The binder covered a loop-rich surface of a DUF2147 domain-containing protein from Pseudomonadota. The site included a short, largely nonpolar helix, loops with exposed backbone, and strands bearing tryptophans and cysteines.

Target sequence: MSQPAVPQGVWLMDGRVAVQIFECEGLMCGRVVWLRVPRDPQGQFNLDKKNPVPALRRRKLCGLTILWGLRPTGSNHWVDGWFYNPDDGKSYSVKADLQSDDVIVARIYAGVPIFGRTKTLARVAHETSDGWC

Starting minibinder, 80 residues: MDDLSIEEIVELLKSGDKEVQKEVLKHLKKQGHPYNQGMIAFKVKGKSYVFMPRAMSQDKNPKYVVKIDGKSYVIEEVEE

Backbone model:
Amino acid sequence: MSQPAVPQGVWLMDGRVAVQIFECEGLMCGRVVWLRVPRDPQGQFNLDKKNPVPALRRRKLCGLTILWGLRPTGSNHWVDGWFYNPDDGKSYSVKADLQSDDVIVARIYAGVPIFGRTKTLARVAHETSDGWC
Amino acid sequence: MDDLSIEEIVELLKSGDKEVQKEVLKHLKKQGHPYNQGMIAFKVKGKSYVFMPRAMSQDKNPKYVVKIDGKSYVIEEVEE
């Protein structure tokens, strides 16, 4: 049986970051393509300063993969993925549900999903605002 | 295994032999620092490297790419 197509495109989360969703070897991945605040006060691109791997801390937040490895289970559901939060340098479990052509609901959690948080991602109809990587 | 070059390590990981791949990764984790999502920081002959899933790499044409259990990983030389 074929697996459902990944909902490719650009998706806005929390009004603060847009994620480009793409297929990564049969899984769903997402990388940062827009940030509301892309630069520090000195005008330099914000870096992944909290990354637990010291050698990766100089990477820009722009282009960073923050959704990784979500496995399709059918019926517009993806499970067993990881969400990396550069604000705290921690990775969380994630599952996602494509509720409509323009809405993804992601559940981000540590341990069991019932104690997690829900984030809604809205498809971006391309916009001219600054912050694009 | 302690005297292997980075190229020899990559060659072993590319072998497709599941037991060889498992032993090499076990060695890298013991000698280096494993992190979440299968990332491993390690050193070979004074140079530092990170093993990571390919989707987490920002390099579009990575020099060292290996496939383990159907998933692609990269090894990147890093500065510290």

All structures and binding changes described here were predicted computationally, and none was measured. Each variant was built on, and compared with, the best design so far, called the reference.

## Variant 1: G70→N

Binder G70, in a loop, only grazed target E25. The swap was predicted to be neutral. Asparagine made the same marginal contact and was not kept.

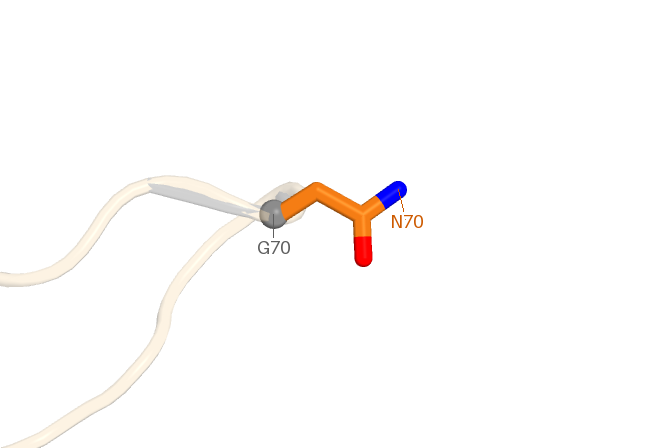
G70→N, with the old side chain gray and the new orange; target residues, blue in close-ups, are too distant to be drawn here. In every panel, a dashed line is a polar contact in that particular model; the description keeps to bonds found in a majority of the models.

## Variant 2: M52→F

Binder M52, on the third strand, brushed target L56 and R59. Carrying phenylalanine, the binder was expected to attach less firmly. The ring brushed only R59, perhaps fitting less easily than flexible methionine, which stayed.

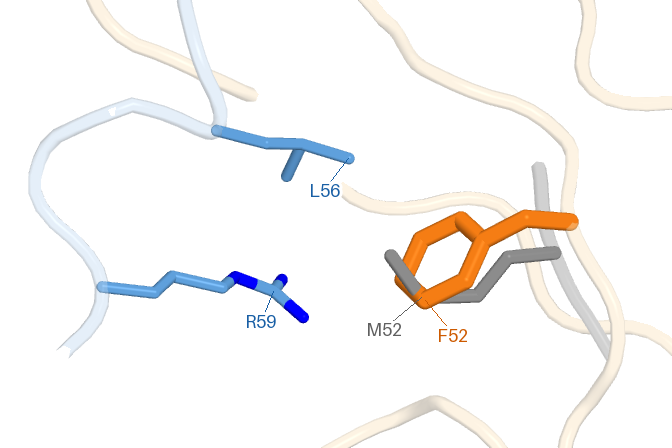
M52→F beside target L56 and R59.

## Variant 3: M39→S + V78→L

Binder M39, on the second strand, grazed target V53 and L56, while loop residue V78 rested against target A55. Together, the swaps reduced predicted engagement and were dropped. Serine made no stable contact, and leucine reached target A55 and L56. Contacts shifted elsewhere too, including lost hydrogen bonds to target S91 and R59.

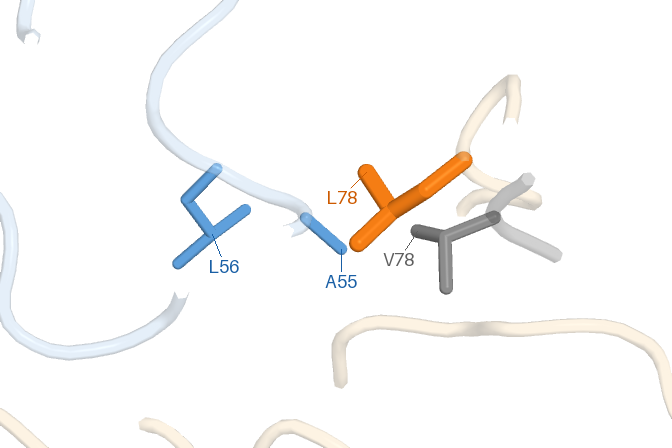
V78→L beside target A55 and L56.

## Variant 4: V78→L

Here binder V78, lying against target A55, was changed alone. Predicted affinity fell, so valine stayed. Leucine touched the same alanine, leaving the loss unexplained by contacts.

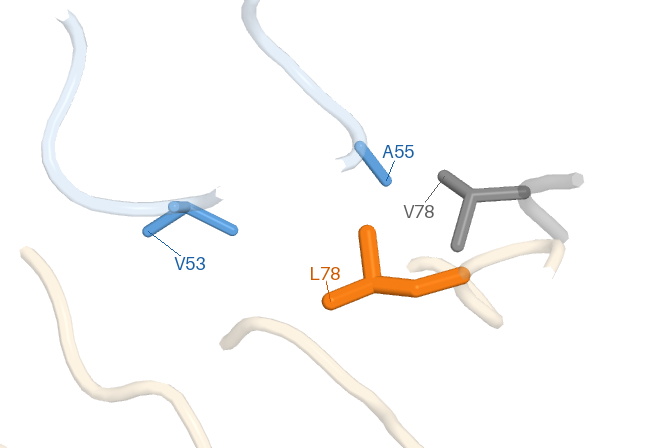
V78→L beside target V53 and A55.

## Variant 5: M39→L

Binder M39 lightly touched target V53 and L56. With leucine, the modelled hold was neither tighter nor looser. This similarly sized nonpolar residue made the same faint contacts, and the reference stood.

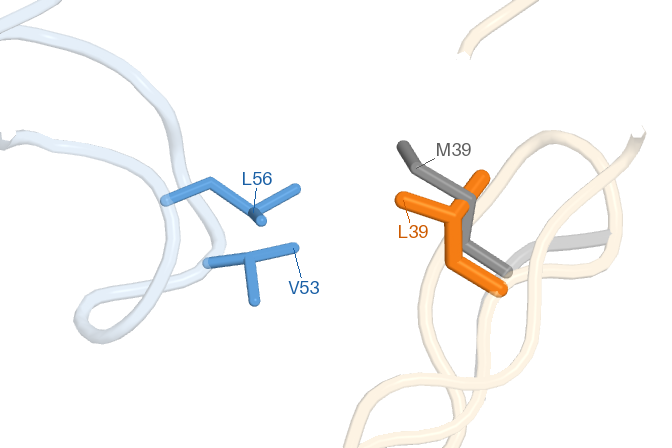
M39→L near target V53 and L56.

## Variant 6: Y35→I + A55→L

Binder Y35, on the first strand, lay against target P52 and V53, while the binder's loop residue A55 formed a backbone hydrogen bond with target T65. The pair severely impaired predicted binding and was discarded. The binder could not be placed reliably on the target, so neither the lost ring nor the added bulk could be singled out.

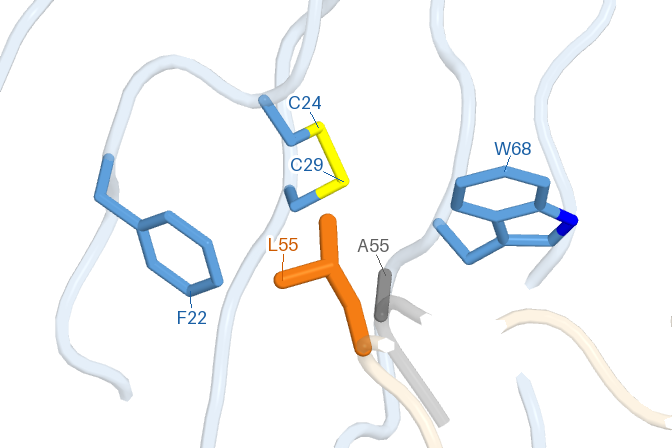
A55→L with target F22, C24, C29 and W68.

## Variant 7: A55→V + G70→E

Binder A55 offered only its backbone bond to target T65, and G70 skimmed target E25. The prediction was an improvement, and this became the reference.

Valine kept the bond and added packing against target C29 and W68, although binder Q37 lost contact with target W82, and binder P53 with target W68. Glutamate remained marginal. Nonpolar burial by valine seemed the likelier cause, but this pair alone could not establish it.

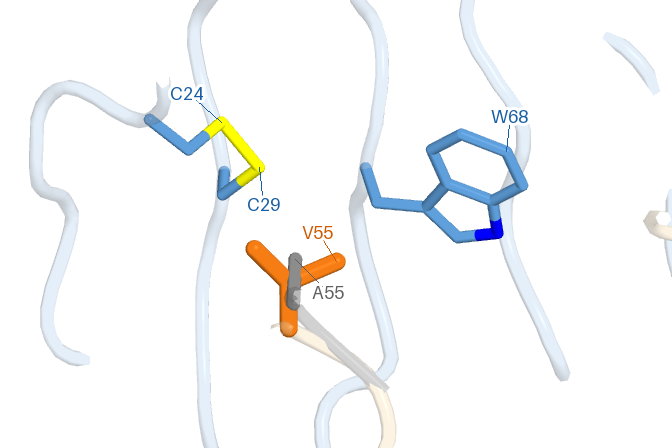
A55→V with target C24, C29 and W68.

## Variant 8: M52→L

Binder M52 still brushed target L56 and R59. With leucine, the binder was expected to attach less firmly, so methionine stayed. Leucine had no lasting target contact. Like phenylalanine, it may have lacked the reach and flexibility of an unbranched chain.

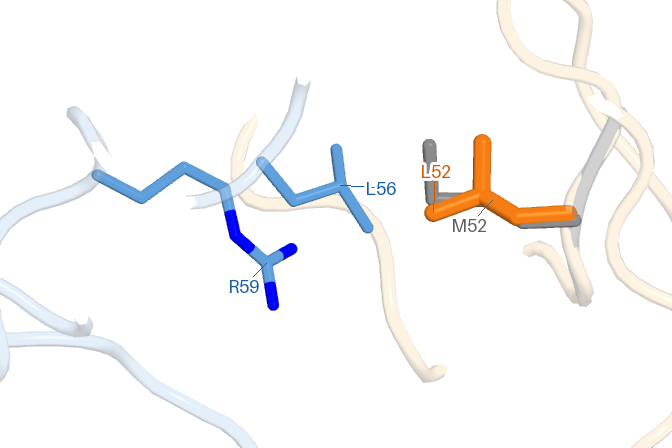
M52→L near target L56 and R59.

## Variant 9: Q37→F

Binder Q37, in a loop, leaned on target W68 and hydrogen-bonded to S91. Predicted engagement improved, and the swap joined the reference.

Phenylalanine gave up the hydrogen bond but packed against target W68, W82 and S91, while binder V50 gained contact with target L56. An aromatic ring plausibly suited the broad nonpolar faces of the two tryptophans.

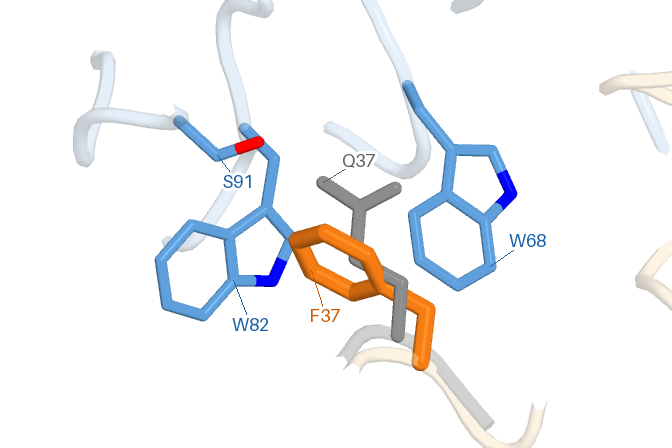
Q37→F among target W68, W82 and S91.

## Variant 10: V55→A

Binder V55 now nestled against target C24, C29 and W68 and bonded through its backbone to T65. On restoring alanine, predicted affinity fell sharply, so valine stayed.

Only the backbone bond survived at this position. Elsewhere, new contacts appeared, but links to target P54, L56 and K60 disappeared. This reversal isolated valine's contribution, suggesting that its two extra methyl groups helped seat the whole binder.

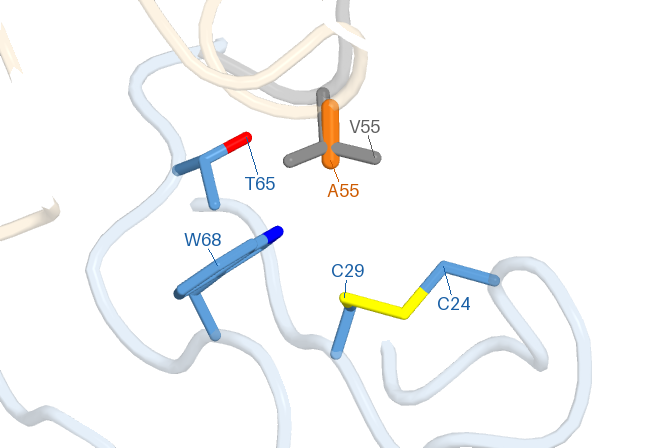
V55→A with target C24, C29, T65 and W68.

## Variant 11: M56→I

Binder loop residue M56 touched target W68 and made a backbone hydrogen bond to R59. The modelled hold loosened, and the swap was dropped. Isoleucine kept both contacts and added target T65, but links to target P54, L56 and K60 were lost elsewhere. Branching near the backbone may have shifted the loop.

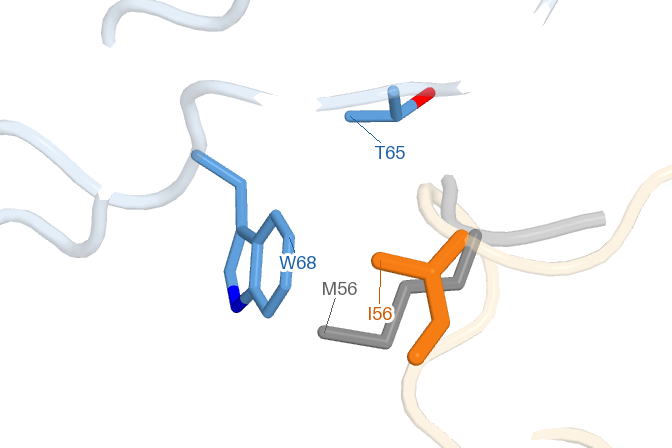
M56→I beside target T65 and W68.

## Variant 12: N36→P + F37→Q

Binder N36, on the first strand, had no stable target contact, while F37 lay against target W68, W82 and S91. The pair left predicted binding about the same, and the reference stood.

Proline made no steady contact, but glutamine reached all three of the ring's partners. Proline may have compensated for the lost ring by restraining the backbone, though it was never tried alone.

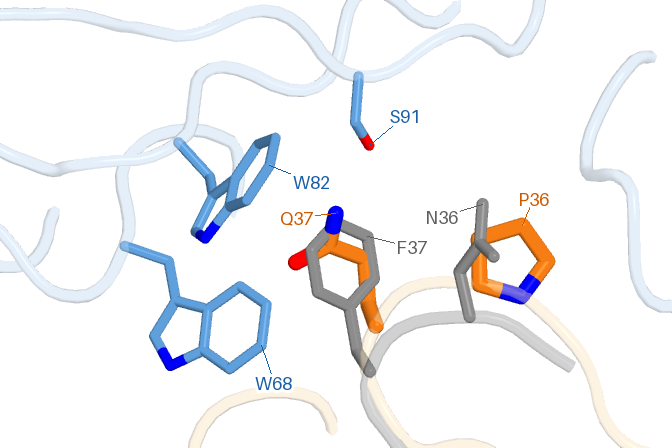
N36→P + F37→Q with target W68, W82 and S91.

## Variant 13: F37→Y + V55→A

Binder F37 covered target W68, W82 and S91, and binder V55 covered target C24, C29 and W68. The prediction was a large setback, and neither swap was kept. Tyrosine added target Y84, whereas alanine retained only the backbone bond to target T65. Since V55→A alone had also caused a large loss, tyrosine's own effect remained unclear.

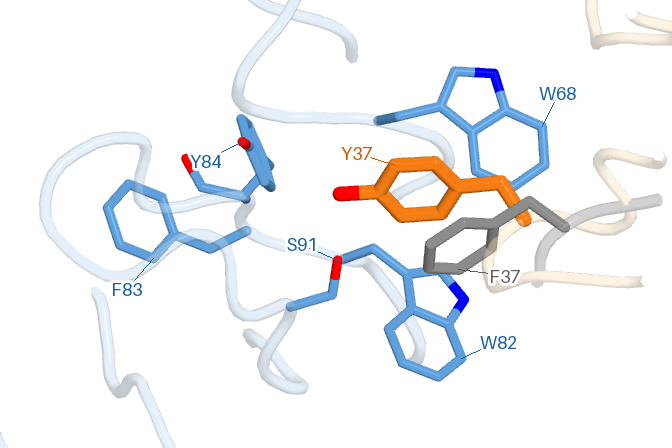
F37→Y among target W68, W82, F83, Y84 and S91.

## Variant 14: M39→I

In the current reference, binder M39 rested on target V53. Carrying isoleucine, the binder was expected to attach more firmly, and it became the reference.

Isoleucine touched the same valine, so contacts did not explain the gain. Its branched shape favors strands and may have steadied this one while preserving nonpolar bulk, which would fit leucine's lack of effect.

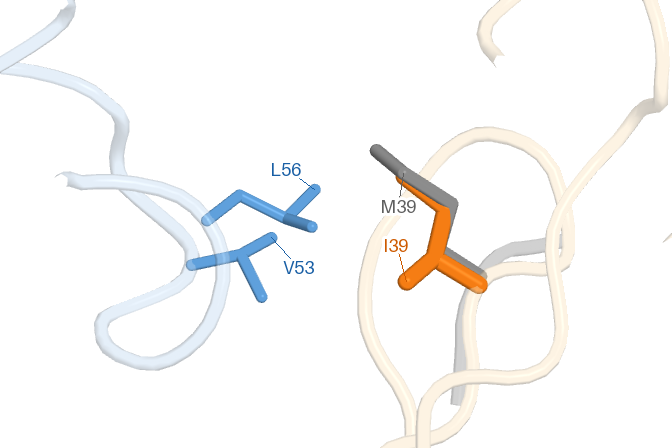
M39→I near target V53 and L56.

## Variant 15: F37→W

Binder F37 sat against target W68, W82 and S91. Tryptophan reduced predicted engagement, so phenylalanine stayed. The larger ring kept all three partners and even hydrogen-bonded to S91, but binder Q58 lost contact with target L64. Extra bulk may have disturbed the fit farther along the interface.

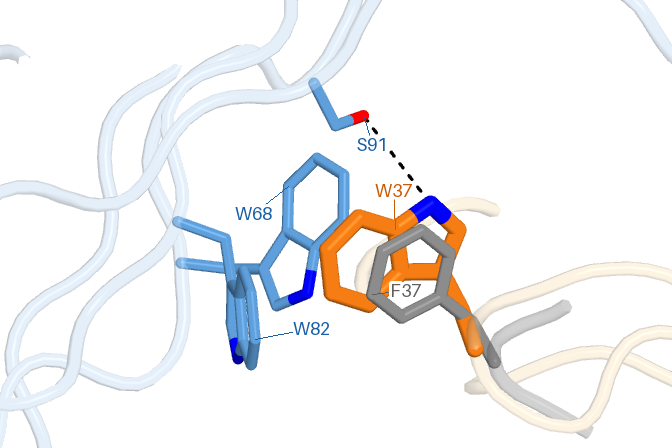
F37→W among target W68, W82 and S91.

## Variant 16: E79→W

Binder E79, in the terminal loop, lay against target R58. Predicted affinity held steady, and the reference was unchanged. Tryptophan only grazed the arginine, suggesting that neither close packing nor negative charge was essential here.

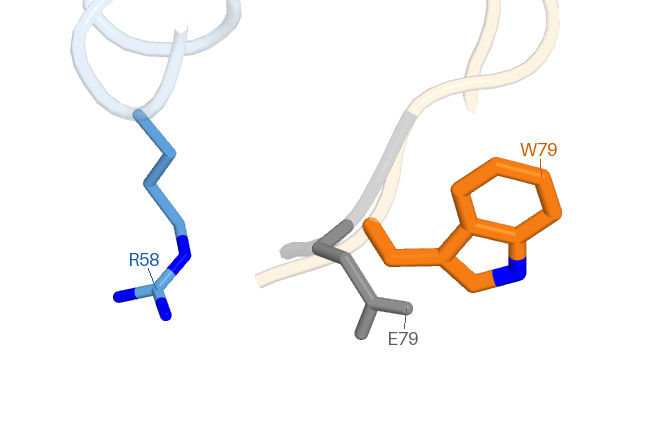
E79→W beside target R58.

## Variant 17: I39→V + Q58→E

Binder I39 rested on target V53. Binder loop residue Q58 lay along target R59, G63 and L64 and hydrogen-bonded to the backbone of K60 and C62. The modelled hold loosened, and both swaps were dropped.

The shorter valine scarcely reached target V53, and glutamate kept only target R59. Unlike glutamine, charged glutamate cannot donate side-chain hydrogen bonds, which could explain their loss. Either swap might have caused the setback.

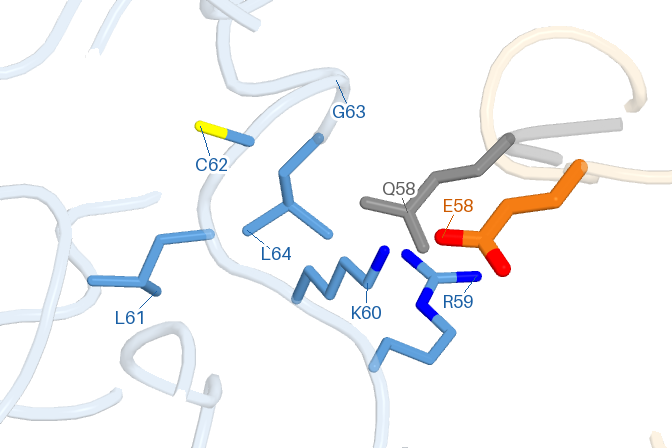
Q58→E along the target loop from R59 to L64.

## Variant 18: E70→Y

Binder E70 skimmed target E25. Tyrosine did not appreciably alter predicted binding and was not kept. It too hardly reached E25, suggesting that this position was too peripheral for its chemistry to matter much.

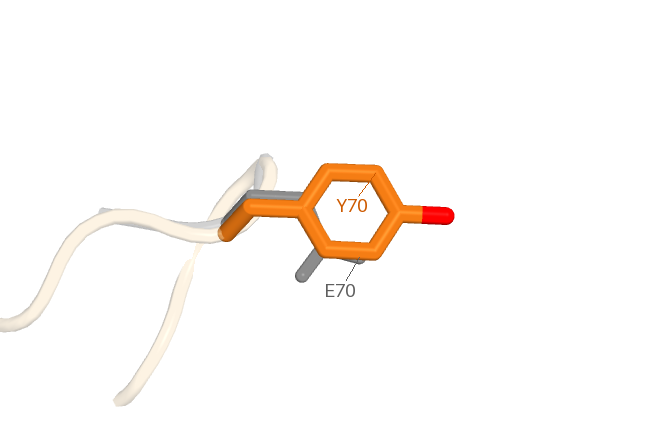
E70→Y, with no target residue near enough to be drawn.

## Variant 19: Q58→W

Binder Q58 held the backbone of target K60 and C62 while touching R59, G63 and L64. The prediction was a large setback, so glutamine stayed. Tryptophan retained only target G63, and binder M56 lost target W68. The bulky ring apparently could not reproduce the slender amide's bonding geometry.

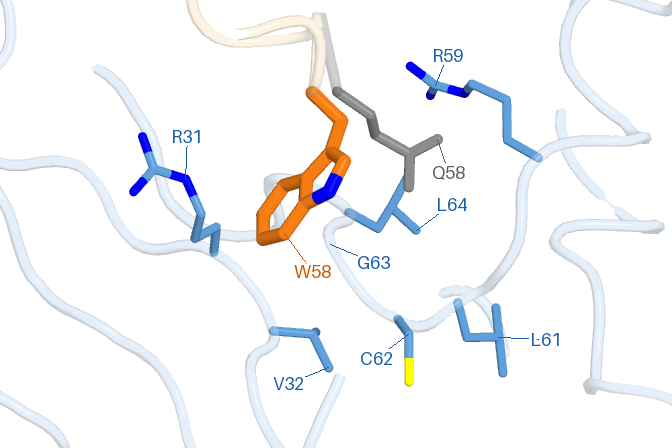
Q58→W with target R31, V32, R59 and L61 through L64.

## The resulting design

The best design was variant 14, carrying Q37→F + M39→I + A55→V + G70→E. Its predicted binding was far better than that of the start, and its interface was modelled with confidence.

Final sequence: MDDLSIEEIVELLKSGDKEVQKEVLKHLKKQGHPYNFGIIAFKVKGKSYVFMPRVMSQDKNPKYVVKIDEKSYVIEEVEE

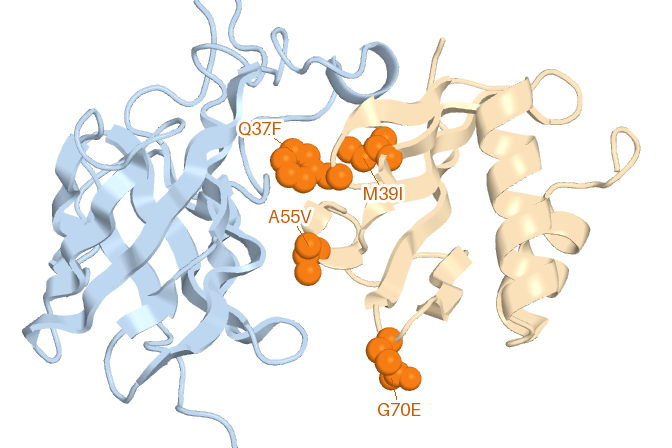
The final complex, with the target pale blue, the binder pale orange and side chains that differ from the start as orange spheres.

## What the predictions favored

The predictions favored nonpolar side chains of closely matched size. Valine at binder position 55 covered target C24, C29 and W68, and shrinking it to alanine was very costly. Phenylalanine at 37 suited the target's tryptophans better than the larger tryptophan did, although glutamine matched it when preceded by proline. Isoleucine was preferred at 39, against target V53.

Along target residues 56 to 64, slender, flexible binder side chains fared best: methionine at 52 and 56, and glutamine at 58 for hydrogen bonds to the backbone. Binder Y35, V50 and V78 packed around the short target helix, and binder S72 bonded to target E25, though of these only V78 was varied alone. Binder positions 70 and 79 tolerated the swaps tried.

The changes to avoid in the binder were leucine at 78, a ring or branch at 52, isoleucine at 56, tryptophan at 37 and, above all, alanine at 55 or tryptophan at 58.